# Reshaping an antibody against the toluene-4-monooxygenase effector

Target, the effector component of the toluene-4-monooxygenase system from Ectopseudomonas mendocina: STLADQALHNNNVGPIIRAGDLVEPVIETAEIDNPGKEITVEDRRAYVRIAAEGELILTRKTLEEQLGRPFNMQELEINLASFAGQIQADEDQIRFYFDKTM

Starting antibody Fv: VH: QVQLQQSGPRLVRPSQTLSLTCAISGDSIDKKNVDYSWIRQSPSRGLEWLGRTIQLSSWHNDYAVSVKSRITVNPDTSRNQFTLQLNSVTPEDTALYYCARGGPPNPPYWEGGGTYWGQGTLVTVSS VL: QSALTQPASVSGSPGQSITISCTGTSSDFEDSLVVNWYQQHPDKAPKVLLYEDDERASGVSSRFSGSKSGNTASLTISGLQAEDQADYHCSSFADTNIEVFGGGTKLTVL

This is the structural model for those sequences.
């Protein structure tokens, strides 16, 4: 394999969510919005790591369905401690990804 | 090479505001998911994490409960630096203050394998 | 002032293995809490040795290893060398995003 292939195998991406009411809805959203991907969940009590290889997308629509209420994607970001990879966010989704950009 | 250079006064009177600056060279502070923190160290209290600023899609702050009512950490992207303000200081705030970039104390640690620390500023709070 | 307890000092001879413990309360240190380890030489800032219990920071020798079991995390230094003489600090998180440090351990290499 190449160095790029090795980097991809080592680059799980996703949100690190503060403990609280958003954790379970975000896990369910990750599973729904990322079909065919293995979603890993590491519960560290004060925070929860939710990750997938290479890319993980959370859509507002799915998150609202899981929460049972309207939801502002900025509320998700206030509840992030950090994230793995890079982030691209707008009012309809938040995307975590790996990109080796200089 | 990333380097952190601290500046600020070394003597502060009780009830005043302690202000310190951490200037970064070798990389931009305007970089997402990088933790910019202040930590202090004293013989009686050891190492104490005080707080951080971090850019997710926008800038957010987290502060230790013990100082939350008195502390502010601000990024200044135009000067490539970040600052600490600690209001209403007492002699118990006497310590060696460090700034740090990129590593623990905050999960997750994702910016490569390194944490960069400033040289430390010994601040004495005394009348 | 920390809920993490470390021995005040540990000593060893060159070539030996030594272990430094970091013990927490159940509320701060159950199996799911993340532990970090720092090395601090005199008059210098701490630097990260291990993060997330046992992951070595870049450039850190494989002589440094970590483990955690129950309420105790351990830093093991094998093949002890003179330059390992330093203070060692553990840390973990208590409450949301508040890092807490142990009291530190002075390692003396005899």
């Amino acid at each position: 394999s190449t160095l790029a292939d090795q980097a991809l195998h080592n680059n799980n991406v996703g949100p690190i969510i503060r403990a609280g009411d958003l954790v379970e809805p975000v896990i369910e959203t990750a599973e729904i919005d990322n079909p065919g991907k293995e979603i890993t969940v590491e519960d560290r009590r004060a925070y929860v790591r939710i990750a997938a290889e290479g890319e993980l997308i959370l859509t507002r629509k799915t998150l609202e369905e899981q929460l049972g209420r309207p939801f502002n994607m900025q509320e998700l970001e206030i509840n992030l401690a950090s994230f793995a990879g890079q982030i691209q966010a707008d009012e309809d989704q938040i995307r975590f990804y790996f990109d080796k950009t200089m | 090479q990333v380097q952190l250079q601290q500046s600020g006064p070394r003597l502060v009177r009780p009830s005043q505001t302690l202000s310190l600056t951490c200037a970064i060279s070798g990389d931009s502070i305007d970089k997402k998911n990088v933790d910019y923190s202040w930590i202090r160290q004293s013989p009686s209290r050891g190492l104490e994490w005080l707080g951080r600023t971090i850019q997710l899609s926008s800038w957010h702050n987290d502060y230790a409960v013990s100082v939350k009512s008195r502390i502010t950490v601000n990024p200044d992207t135009s000067r490539n630096q970040f600052t600490l303000q600690l209001n209403s200081v007492t002699p118990e705030d006497t310590a060696l203050y460090y700034c740090a970039r990129g590593g623990p104390p905050n999960p997750p640690y994702w910016e490569g394998g390194g944490t960069y620390w400033g040289q430390g500023t010994l601040v004495t709070v005394s009348s | 002032q920390s809920a993490l307890t470390q021995p005040a000092s540990v000593s060893g001879s060159p070539g030996q293995s030594i272990t430094i413990s970091c013990t927490g309360t159940s509320s701060d240190f159950e199996d799911s809490l993340v532990v970090n380890w720092y090395q601090q030489h005199p008059d210098k800032a701490p630097k990260v040795l291990l993060y997330e219990d046992d992951e070595r920071a870049s450039g850190v020798s494989s002589r440094f290893s970590g483990s955690k079991s129950g309420n105790t995390a351990s830093l093991t230094i094998s093949g002890l060398q003179a330059e390992d003489q330093a203070d060692y600090h553990c840390s973990s998180f208590a409450d949301t995003n508040i890092e807490v440090f142990g009291g530190g351990t002075k390692l003396t290499v005899l």

Numbering runs sequentially along each chain. All structures and outcomes here are computed, not measured.

At the start, heavy-chain CDR-H1 and CDR-H2 meet the target between E77 and F83, and heavy-chain D62 forms a salt bridge with target R18. The light chain faces a basic patch, target R44, R45 and R49. Each variant builds on the running best, initially this design.

## Heavy-chain N106D + light-chain S32D + L33G

Heavy-chain N106 has no stable contact; light-chain S32 rests against target R44 and R45, which light-chain L33 grazes. With these mutations applied, predicted binding is greatly reduced.

The pose shifts. Heavy-chain D106 pairs with target R49, but light-chain D32 moves to target A46 and light-chain G33 loses contact. One new salt bridge apparently cannot offset the rearrangement.

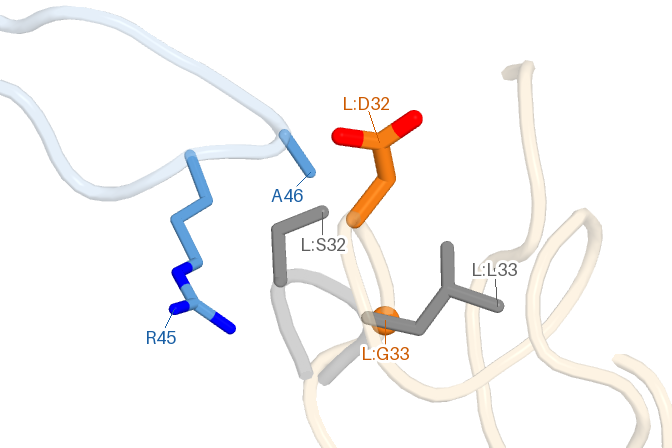
Light-chain S32D + L33G near target R45 and A46 (blue), with old side chains (gray) overlaid on the new pose and its side chains (orange). Dashes in these pictures mark polar contacts in a single prediction; the text follows the consensus of the predictions, so the two can differ.

## Heavy-chain S57T + E111I + light-chain S32G + F93L

Heavy-chain S57 hydrogen-bonds to target E77, while heavy-chain E111 is unengaged. Light-chain S32 meets target R44 and R45, and light-chain F93 grazes target Y47. Predicted binding verdict: improved, making this the running best.

In a shifted pose, heavy-chain T57 still bonds to target E77 and also reaches I87. Heavy-chain I111 and light-chain L93 settle against target Y47. Added nonpolar packing probably helps, though no single mutation can be credited.

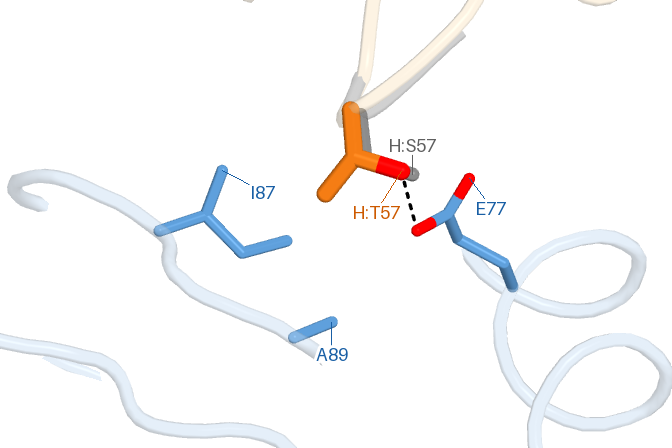
Heavy-chain S57T beside target E77, I87 and A89.

## Heavy-chain K32T + N106G + T115D

Of these residues, only K32 reaches the target, brushing its F83 and I87. The mutations render the binder less potent in the prediction.

Heavy-chain T32 brushes only target F83, and the other two remain unengaged. These contacts hardly explain the loss.

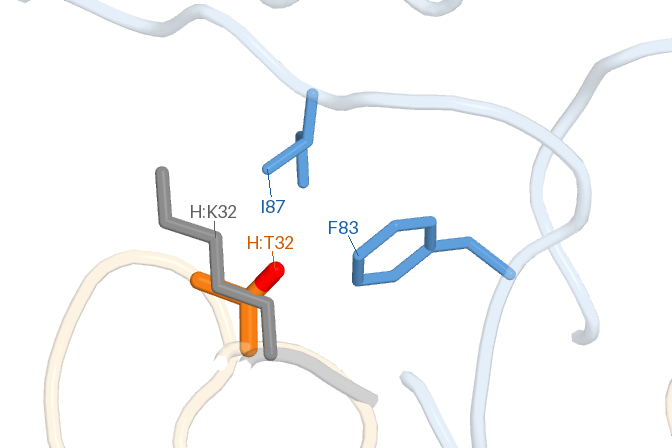
Heavy-chain K32T beside target F83 and I87.

## Heavy-chain L56F + light-chain A94D + N97G

Heavy-chain L56 lies against target E77, L80 and F83; light-chain A94 and N97 skim target A46 and R18, respectively. The way I see it, this is a predicted gain for binding, and it becomes the running best.

The pose shifts, and heavy-chain F56 adds target S82 to leucine's partners. The ring plausibly covers this surface better, although the peripheral light-chain mutations may contribute.

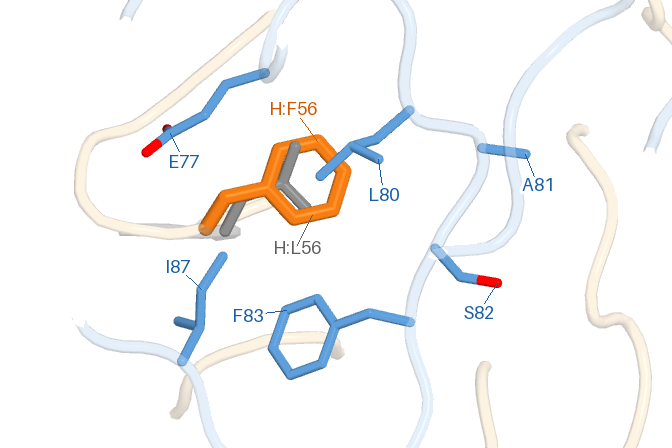
Heavy-chain L56F among target E77, L80, S82 and F83.

## Heavy-chain Q55L + N106G + P107G

None of these residues contacts the target consistently. The variant shows essentially unchanged predicted binding, so the running best stays.

Only heavy-chain G106 makes even faint contact, with target A4, L8 and R49, which may explain the indifference.

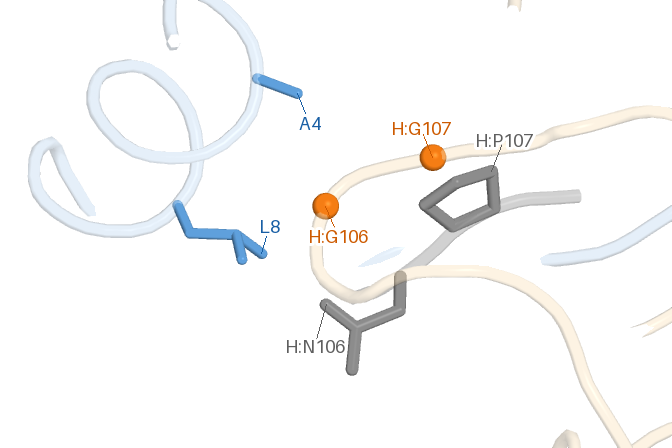
Heavy-chain N106G + P107G near target A4 and L8, with the old binder overlaid on the new pose.

## Heavy-chain N33W + light-chain V34E + E55P

Heavy-chain N33 hydrogen-bonds to the target's F83 backbone. Light-chain V34 meets target R44 and Y47, and light-chain E55 sits near target D5. With these mutations applied, binding is expected to be reduced.

The antibody docks differently, with heavy-chain W33 covering target L80, F83 and I87, and light-chain E34 pairing with target R44. Attractive contacts may count for little when the original fit and its backbone bond are lost.

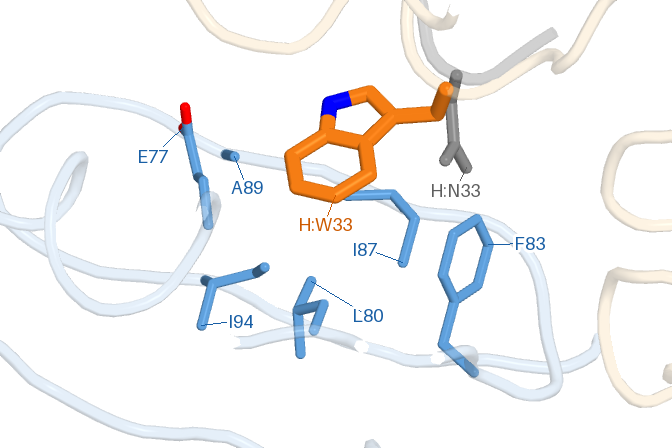
Heavy-chain N33W among target L80, F83 and I87, with the old binder overlaid on the new pose.

## Heavy-chain T57S + Y109F + light-chain T96K

Heavy-chain T57 contacts target E77 and I87, heavy-chain Y109 meets target I16, R49 and S82, and the light-chain T96 backbone bonds to target R18. Computed binding verdict: worsened.

Hydrogen bonds survive at all three positions, but serine loses threonine's packing, and phenylalanine trades target I16 and R49 for A7. Lost packing is the likely cost.

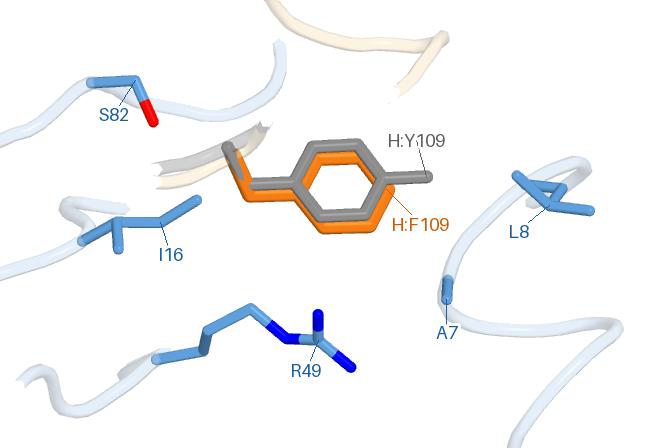
Heavy-chain Y109F near target A7, I16, R49 and S82.

## Heavy-chain S58T + N106G + P107G

Heavy-chain S58 grazes target E77; the other two are unengaged. The mutations render the binder slightly more potent in the prediction, and all three carry forward.

Their own contacts are unchanged, but heavy-chain N33 gains a hydrogen bond to target S82, and heavy-chain H60 meets target I78. Both contacts also appeared in the neutral Q55L + N106G + P107G variant, so the small gain remains unexplained.

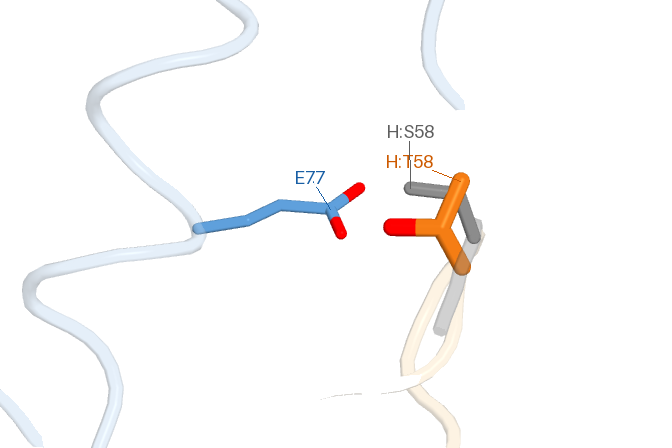
Heavy-chain S58T beside target E77.

## Heavy-chain Y109W + light-chain D28W + D31E + E55Y

Heavy-chain Y109 now covers target I16, F83 and A84. Light-chain D28 and D31 lean on target R45, while light-chain E55 skims target S1. This variant shows poorer predicted binding.

Heavy-chain W109 gains other partners but leaves target F83 and A84, and light-chain W28 disengages. Removing acids from the side facing the arginines may also hurt.

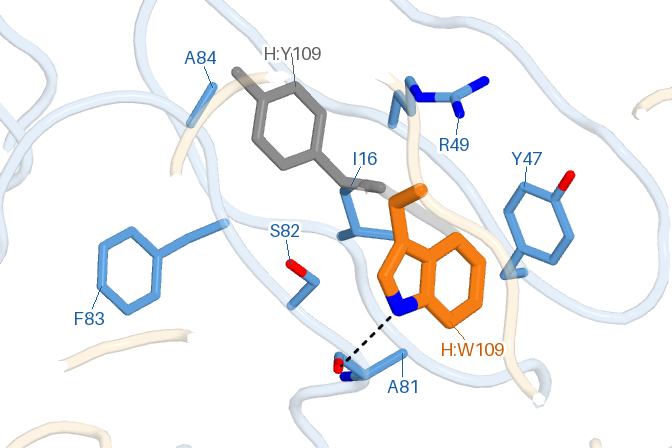
Heavy-chain Y109W among target I16, Y47, F83 and A84.

## Heavy-chain K32T + P108D + light-chain L33F + E55K

Light-chain L33 rests on target R45 and A46; the others make faint contact at most. With these mutations applied, modelled binding is reduced.

The pose shifts, and heavy-chain D108 pairs with target R49. However, light-chain F33 packs loosely and light-chain K55 brings positive charge near that arginine, both plausible penalties.

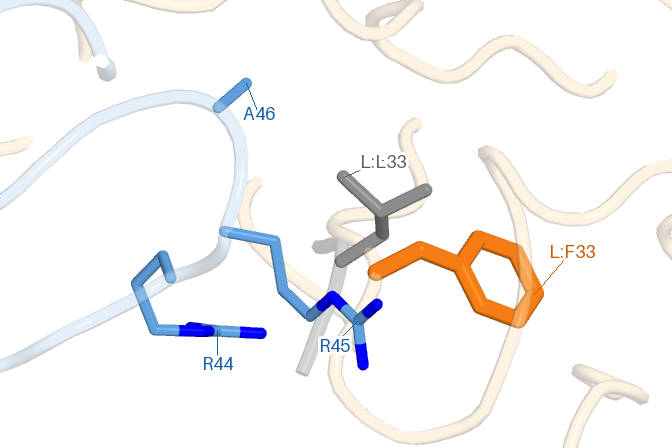
Light-chain L33F beside target R44, R45 and A46.

## Heavy-chain V34R + P108N + light-chain L33F + G97D

Again, only light-chain L33 has substantial contacts, with target R45 and A46. Predicted binding verdict: worsened.

In a shifted pose, heavy-chain N108 bonds to target N10 and the light-chain F33 backbone to target R44. Leucine's packing disappears, and light-chain D28 and D31 no longer rest on target R45, suggesting a disturbed CDR-L1.

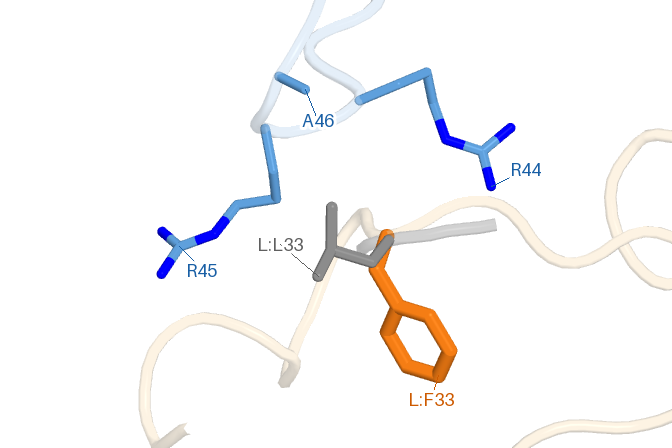
Light-chain L33F near target R44, R45 and A46.

## Heavy-chain G107Y + P108D + light-chain T96K

Both heavy-chain residues are unengaged, and light-chain T96 grazes target R18. The mutations render the binder slightly less potent in the prediction.

Heavy-chain Y107 reaches target L3, A4 and A7, while heavy-chain D108 pairs with target R44 and R49. The aspartate also approaches acidic target E42, and heavy-chain Y109 leaves target I16, perhaps cancelling those gains.

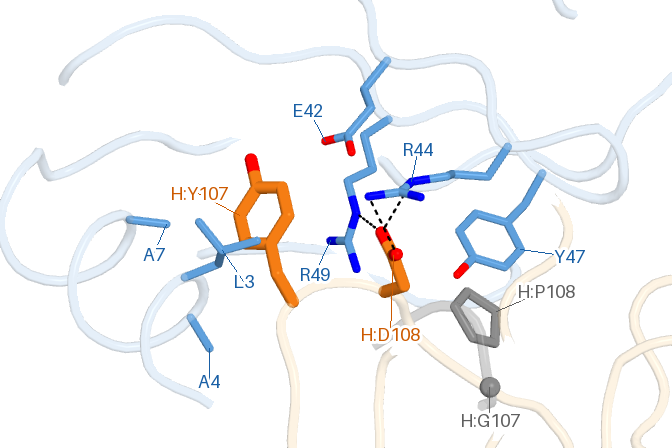
Heavy-chain G107Y + P108D near target E42, R44 and R49, with the old binder overlaid on the new pose.

## Heavy-chain N33A + P108W + Y109F

Heavy-chain N33 bonds to target S82 and F83, heavy-chain Y109 covers target I16, F83 and A84, and the proline is unengaged. The way I see it, this is a predicted loss for binding.

Alanine forfeits both hydrogen bonds, tryptophan merely brushes target R49, and phenylalanine leaves target F83 and A84. A looser hold on that strand probably contributes.

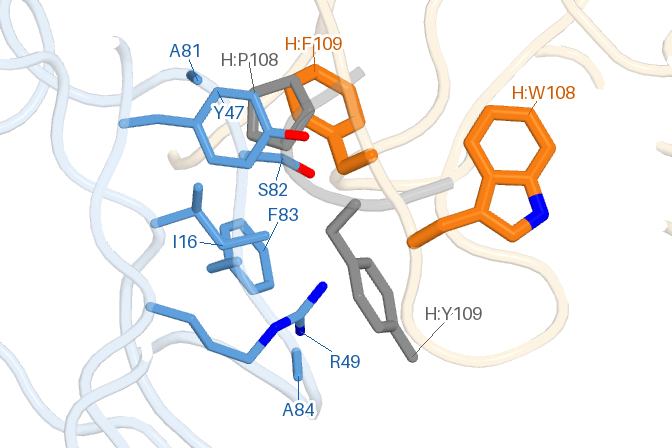
Heavy-chain P108W + Y109F near target I16, Y47, R49 and F83.

## Heavy-chain R52F + light-chain G32Q + L33N

Heavy-chain R52 bonds to the target's A81 backbone, despite nearby target R18. Light-chain G32 and L33 engage target R44 through A46. This variant shows far poorer predicted binding.

The pose shifts. Heavy-chain F52 removes the like-charge pairing but loses the hydrogen bond, and light-chain N33 only grazes target R45. Weakening anchors on both chains may explain the large drop.

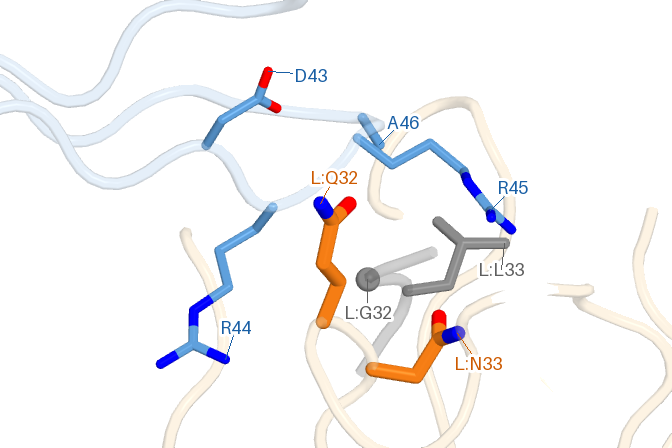
Light-chain G32Q + L33N beside target R44, R45 and A46.

## What the target wants

The overall best carries heavy-chain L56F + S57T + S58T + N106G + P107G + E111I and light-chain S32G + F93L + A94D + N97G. It is predicted to bind far better than the start, through a confidently modelled interface.

Its sequence: VH: QVQLQQSGPRLVRPSQTLSLTCAISGDSIDKKNVDYSWIRQSPSRGLEWLGRTIQFTTWHNDYAVSVKSRITVNPDTSRNQFTLQLNSVTPEDTALYYCARGGPPGGPYWIGGGTYWGQGTLVTVSS VL: QSALTQPASVSGSPGQSITISCTGTSSDFEDGLVVNWYQQHPDKAPKVLLYEDDERASGVSSRFSGSKSGNTASLTISGLQAEDQADYHCSSLDDTGIEVFGGGTKLTVL

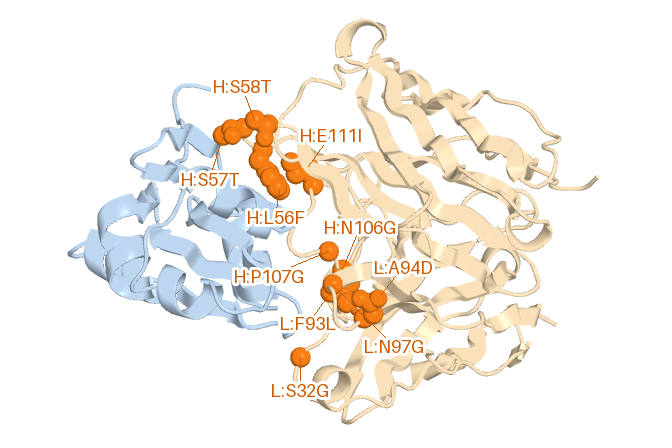
The final complex, with the target pale blue, the binder pale orange and mutated side chains as orange spheres.

Because mutations came in groups, individual preferences are inferences. Along target E77 to I87, the predictions favor packing from heavy-chain F56, T57 and Y109, with hydrogen bonds from heavy-chain N33, R52, T57 and H60. Around target R44 to Y47, they favor aliphatic light-chain L33, V34 and L93 beside a small G32. Acids appear to suit the arginines: light-chain D28 and D31 at target R45, light-chain D53 at target R44, and heavy-chain D62 at target R18.

The predictions disfavor variants that replace heavy-chain N33, R52 or Y109 or light-chain L33, or bring like charges near target E42 or R49. They also suggest that new CDR-H3 salt bridges are not worth disturbing established packing.